Reshaping a minibinder against a DUF523 protein

The target was a DUF523 domain-containing protein, possibly just one domain of it. The site combined helix, strand and loop, mixing hydrophobic and polar side chains.

Target sequence: MKKILVSSCLLGAPVRYDGKGQELAHPQITTWQLQGRIMPLCPEVAGGLPIPRAPAEIRHGKVITNDDEDVTAAFRLGAKKALQLCMSHNIRFALLKESSPSCGRNTIYDGSHQGIKVAGMGLTAALLEQNGIKVFSEIQMPALLKALAAC

Starting binder, a helical chain of 72 residues: QDYFEREYEEYMRKMLRLVLRDIEKKNGKPILDRSAYSRREVLRLMREFFRENDVDDETADLFTRLFREEYQ

This is the structural model for those sequences.
């Protein structure tokens, strides 16, 4: 049974910038957990960022915190580690947290730190997609399930 | 990747607890009570669980190893 990369915060892990999780209450997640199909990862933590940390948004191809620190290198390292994990475990599907500067699949914040969302992908989501890994967010569960069934 | 190995095992220990809780629910008894259930009997129930839930051999071996380490 092929494993699925899942953002750790969607599994309830307290890895978000504010130290909270965002557990996704979906029966399919429970099934995958019982089957051992989930490969959990927080790319921001994997890239060396602490918990808690300043919130960050993508601005002009960089990742900038709300106090103007450039954390792009950490985000890129986390994205690379996510890709390496997928390649080493033959993982072809990922379920990532929407609107994260690392994991957002369809939306990201616009870099103003004012809660404004725009179309775009986070650094990890983009790298995985560029390398043939299909990325879905928690708002796309039916599409993810359909894609998994077609394998 | 020692970071991912450590974090993955910690996650899988949490999943083992979910597995054991599901087994307890189906049996209606606390299977982790060593006075009531032997480790051999619990491992048998775990193998049945793995079969019923399509748990692959690699994952089943990991759950079994973690059970032996944690529930001695």
């Amino acid at each position: 049974m092929k494993k699925i990369l899942v953002s750790s915060c969607l599994l309830g892990a307290p890895v978000r910038y504010d130290g909270k999780g965002q557990e996704l209450a979906h029966p399919q997640i429970t099934t995958w957990q019982l089957q051992g199909r989930i490969m959990p990862l927080c790319p921001e933590v994997a890239g060396g960022l602490p918990i808690p940390r300043a919130p960050a948004e993508i601005r002009h191809g960089k990742v900038i915190t709300n106090d103007d620190e450039d954390v792009t290198a950490a985000f890129r390292l986390g994205a690379k580690k996510a890709l390496q994990l997928c390649m080493s475990h033959n993982i072809r599907f990922a379920l990532l947290k929407e609107s994260s500067p690392s994991c957002g699949r369809n939306t990201i914040y616009d870099g103003s730190h004012q809660g404004i969302k725009v179309a775009g992908m986070g650094l990890t989501a983009a790298l995985l997609e560029q390398n043939g890994i299909k990325v879905f967010s928690e708002i796309q569960m039916p599409a993810l399930l359909k894609a998994l069934a077609a394998c | 990747q020692d970071y991912f190995e450590r974090e993955y095992e910690e996650y899988m220990r949490k999943m083992l607890r979910l597995v054991l809780r599901d087994i307890e629910k189906k049996n209606g008894k606390p299977i982790l009570d060593r006075s009531a259930y032997s480790r051999r009997e619990v491992l048998r129930l775990m193998r049945e669980f793995f079969r019923e839930n399509d748990v692959d051999d690699e994952t089943a071996d990991l759950f079994t190893r973690l059970f032996r380490e944690e529930y001695q």

All structures and binding effects here were computed, so however plausible, they remain unmeasured predictions. Each design made swaps in the best binder so far, the parent, and was compared with it.

From what the model said, Y11R, L18M and N53R likely diminished binding greatly. Binder Y11 had rested against target L11, I38 and P40, L18 against target Q33, and N53 had made a backbone hydrogen bond to target Q35. No reliable pose remained. Arginine may have suited that greasy patch poorly, though no swap was isolated.

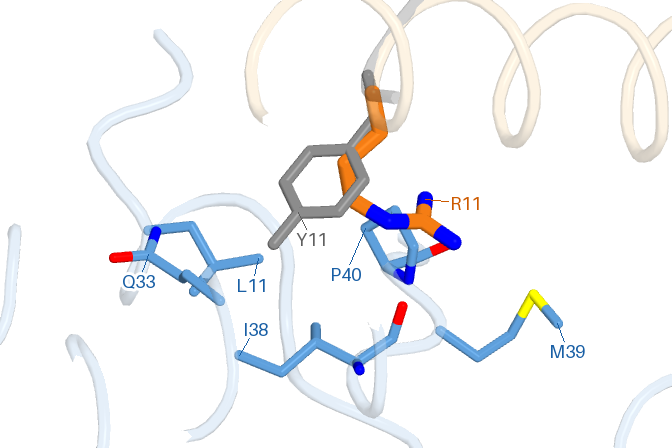
Y11R laid onto the parent's pose, with the old side chain gray, the new one orange, and target L11, Q33, I38, M39 and P40 blue. In every panel, a dashed line is a polar contact in that particular model; the description keeps to bonds found in a majority of the models.

Under T59S and L62E, interaction was predicted to be strongly disfavoured. In the binder's third helix, T59 had hydrogen-bonded to target K3 and touched G36, while L62 had no steady partner. The variant could not be placed with confidence, and those contacts did not explain why.

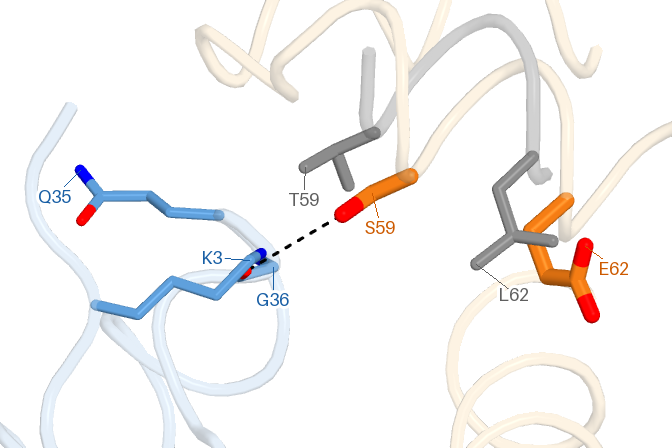
T59S and L62E with target K3, Q35 and G36.

For M15S with T59S, the model expected binding to rise. In the first helix, M15 had merely leaned on target Q33, whereas serine also hydrogen-bonded to it, as binder Y11 now did. S59 kept the bond to target K3 and added one to the G36 backbone. Small hydroxyl side chains seemed to suit these polar partners, and this became the parent.

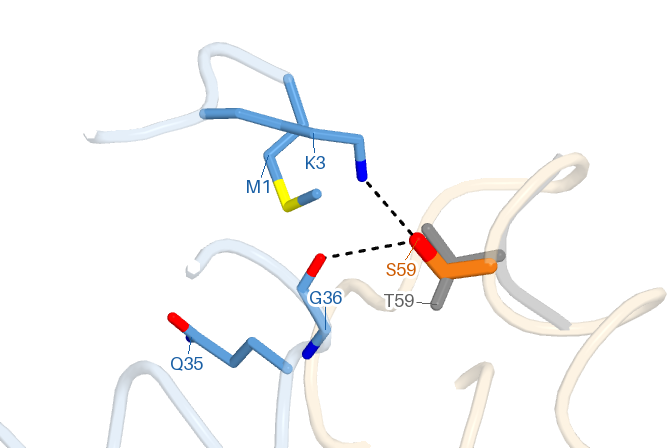
T59S with target M1, K3, Q35 and G36.

Introduced together, V19Y and F63Y gave a badly compromised predicted affinity. Binder V19 had sat against target L34 and F63 against G36, and the model now found no dependable pose. Extra bulk or a buried hydroxyl could have been responsible.

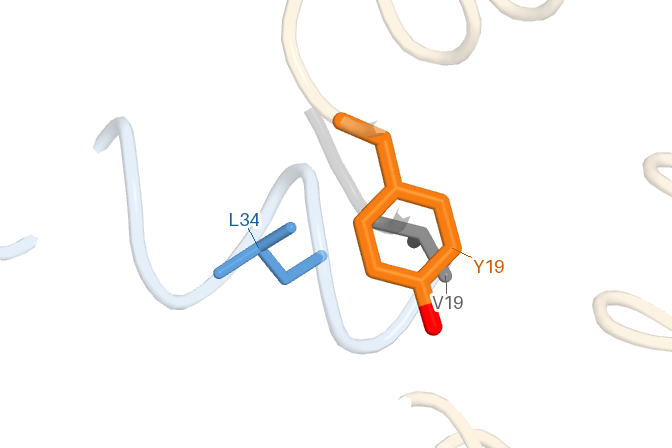
V19Y with target L34.

When it came to P30D, D54N and L62E, modelled binding got better. Binder loop position 30 still had no steady partner, N54 brushed target M1 and Q35, and E62 just reached target K3, an opposite charge. Binder S59 gained a hydrogen bond to the target Q35 backbone. All were carried forward, so L62E was evidently tolerable in this setting.

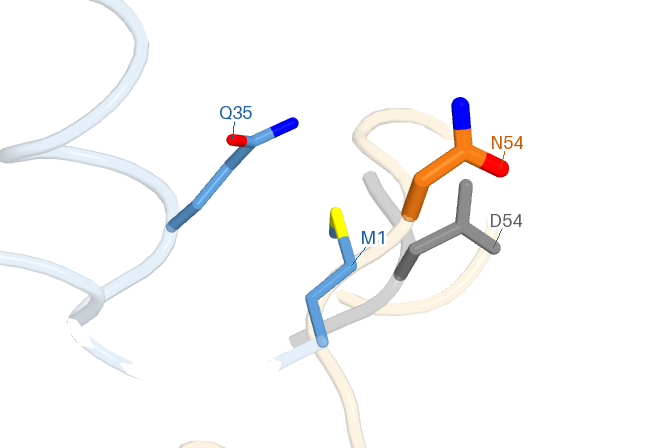
D54N with target M1 and Q35.

According to the model, Y8M and S15I likely weakened binding severely. Binder Y8 had hydrogen-bonded to target K3 and lain against M39, while S15 had bonded to target Q33. Neither new side chain could offer such a bond, which may explain why no convincing pose emerged.

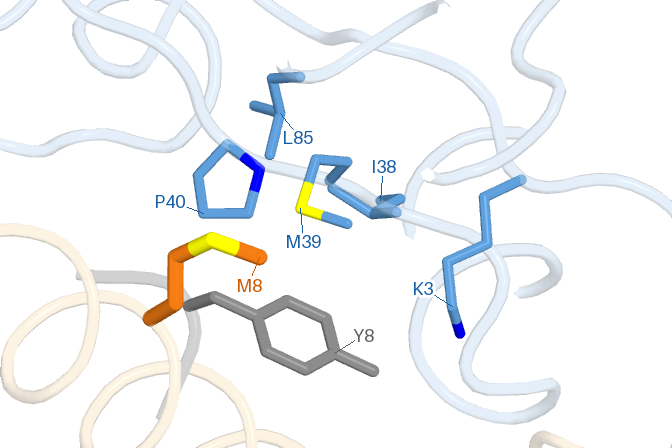
Y8M laid onto the parent's pose, with target K3, I38, M39, P40 and L85.

With L18I and V19F, the computed interaction was heavily disfavoured. Binder L18 and V19 had covered target Q33 and L34 respectively, and the variant had no trustworthy placement. Both swaps stayed hydrophobic, so shape was the likelier problem.

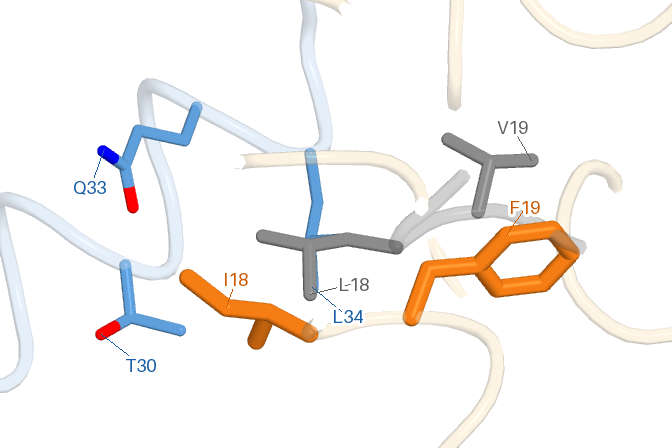
L18I and V19F with target T30, Q33 and L34.

For V19Y and D56E, the model expected binding to fall steeply, again without a settled pose. Binder D56 had only grazed target M1. Suspicion fell on position 19, where an aromatic ring had repeatedly accompanied collapse, perhaps by crowding target L34.

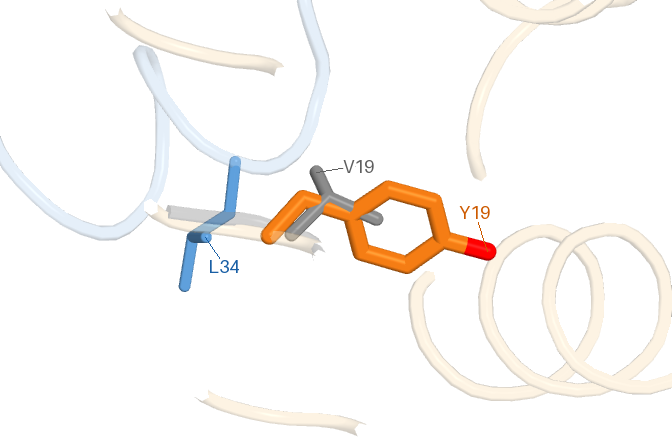
V19Y laid onto the parent's pose, with target L34.

Placed in the binder, Y8R and Y11N compromised predicted affinity. R8 still touched target M39 but lost the bond to K3, whose charge it shared. Y11 had spanned target L11, Q33, I38 and P40, with a hydrogen bond to Q33, but the shorter asparagine reached only P40.

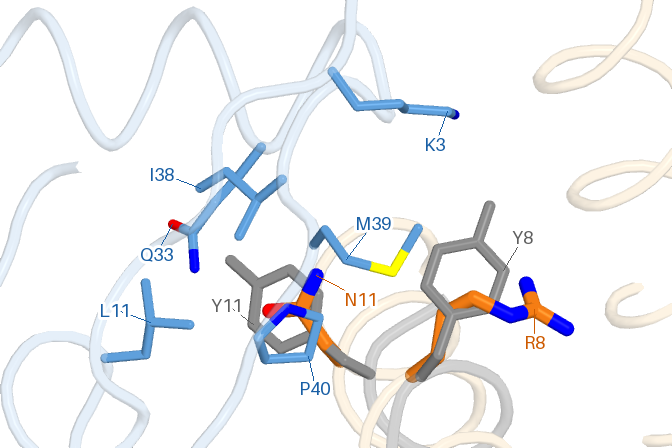
Y11N and Y8R with target K3, L11, Q33, I38, M39 and P40.

As for F4Y, M12F and S15H, modelled binding got much worse. Binder F4 had nestled against target L41, A46, K81 and L85, M12 against G36, and S15 had bonded to Q33. Every swap added bulk at a contact, plausibly why the pose became uncertain.

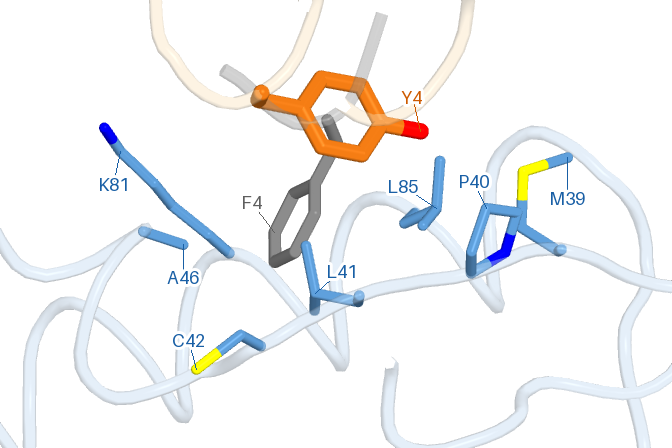
F4Y with target M39, P40, L41, C42, A46, K81 and L85.

Going by the model, Y3P and Y8Q likely diminished binding. Proline gave up the hold of binder Y3 on target V45 and A46. Q8 touched target M39 and P40 and bonded to the P40 backbone, but lost K3. The new bond apparently could not offset losing both rings.

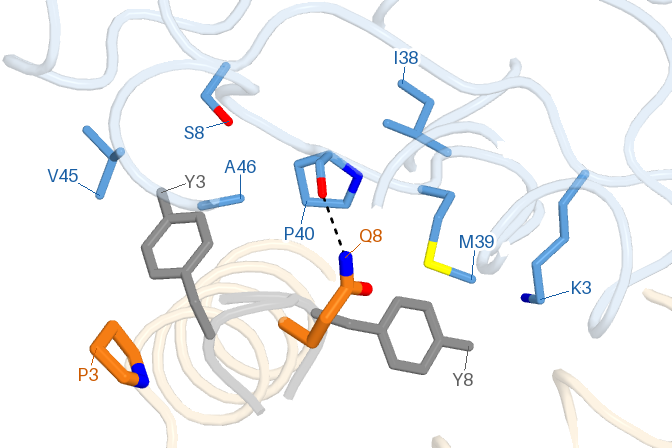
Y8Q and Y3P with target K3, S8, I38, M39, P40, V45 and A46.

Under D22E and D56S, interaction was predicted to be favoured. Binder D22 had lacked a steady partner, but glutamate, one methylene longer, reached target L34. S56 skimmed target M1 as aspartate had. The added reach was the visible difference, though not proven the cause, and this became the parent.

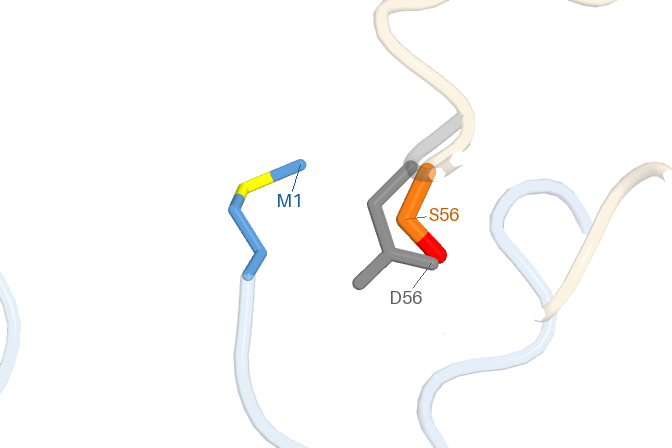
D56S with target M1.

For Y11V and S56M, the model expected binding to fall. Valine kept target I38 and P40 but lost L11 and Q33, while M56 now lay against target K3. Binder S15 traded its bond to the target Q33 side chain for one to the backbone. Hydrophobicity without tyrosine's span seemed insufficient.

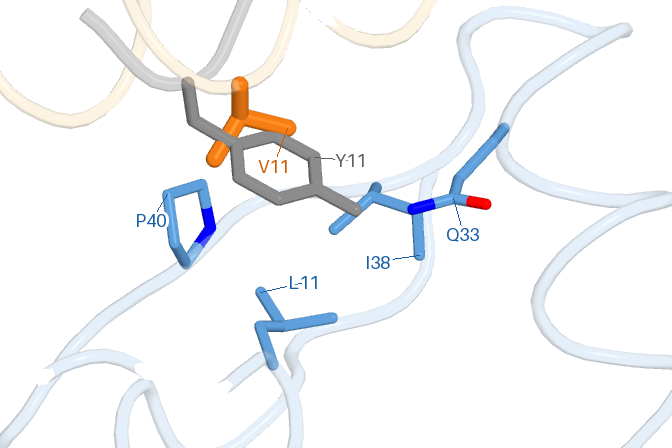
Y11V with target L11, Q33, I38 and P40.

Introduced as a pair, S15Q and L18H sharply reduced predicted affinity, leaving no credible pose. Binder S15 had bonded to target Q33, and L18 had covered Q33 and L34. Glutamine can also hydrogen-bond, so fit may have mattered, or histidine may have been a poor neighbour for target L34.

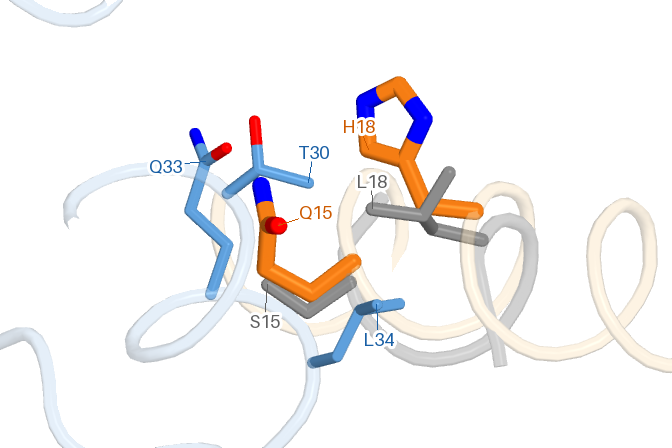
L18H and S15Q with target T30, Q33 and L34.

When it came to F4Q and N27V, computed binding got better. Binder F4 had touched target M39, L41 and L85, and glutamine kept the leucines. Position 27 had no steady partner before or after. The contacts did not explain the gain, but both swaps entered the parent.

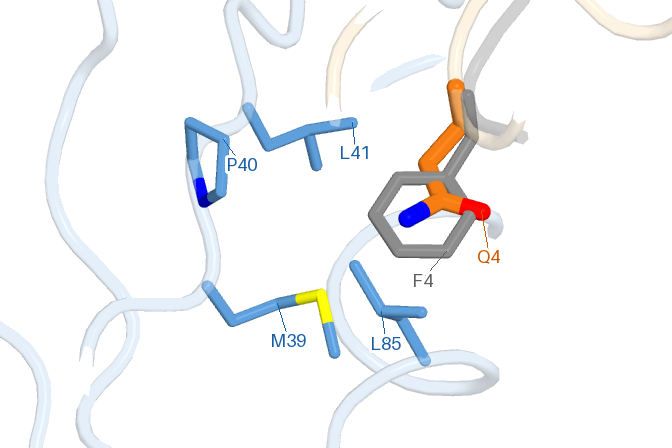
F4Q with target M39, P40, L41 and L85.

From what the model said, L18Q and S59T likely lowered binding. Q18 still met target Q33 and L34, though with a more polar surface. T59 touched target G36 but lost serine's bonds to the Q35 and G36 backbone, perhaps because its methyl shifted the hydroxyl. Binder S15 also lost its bond to target Q33.

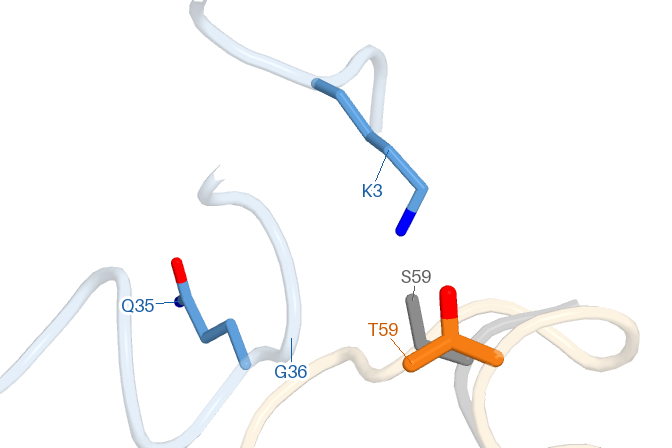
S59T with target K3, Q35 and G36.

Under L18P and E62R, the modelled interaction was disfavoured. Proline, which tends to distort helices, scarcely reached target Q33 and L34. Binder E62 had by now formed a salt bridge with target K3, and the like-charged arginine made no steady contact. Binder E58 took over the bridge, but M12, F49 and N53 lost contacts.

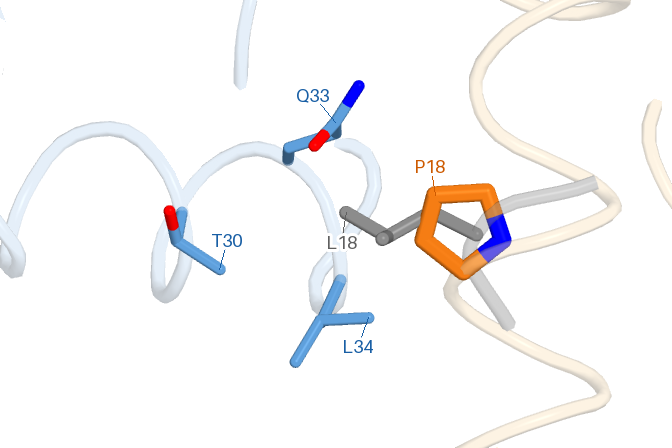
L18P with target T30, Q33 and L34.

The best design was therefore the parent carrying F4Q, M15S, D22E, N27V, P30D, D54N, D56S, T59S and L62E. It was predicted to bind far better than the start, with a confidently modelled interface.

Final sequence: QDYQEREYEEYMRKSLRLVLREIEKKVGKDILDRSAYSRREVLRLMREFFRENNVSDESADEFTRLFREEYQ

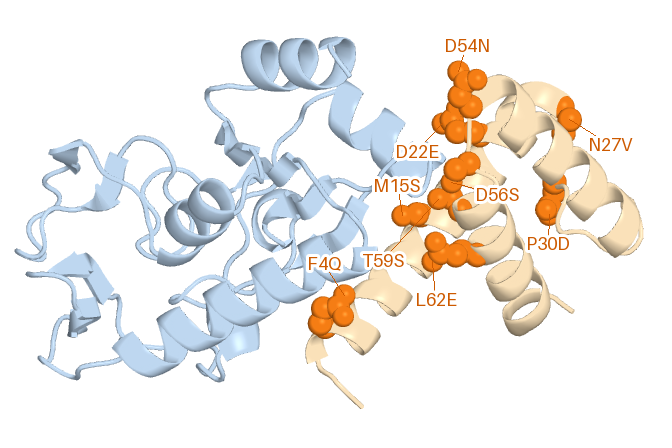
The final complex, with the target pale blue, the binder pale orange and side chains that differ from the start as orange spheres.

Since swaps always came in groups, the preferences at single positions remain inferences. The predictions favoured tyrosines along the binder's first helix: Y3 on target V45, Y8 bridging target K3 and M39, and Y11 spanning target L11, Q33, I38 and P40. Position 4 did not need a ring, as glutamine served against target L41 and L85.

Around target Q33 to G36, they favoured small hydrogen-bonding serines at binder positions 15 and 59, with L18, V19, F49, F63 and the stem of E22 surrounding target L34. An acid at binder position 62 complemented target K3. They argued against replacing those tyrosines or L18, enlarging S15, putting an aromatic ring at 19, or facing target K3 with a positive charge.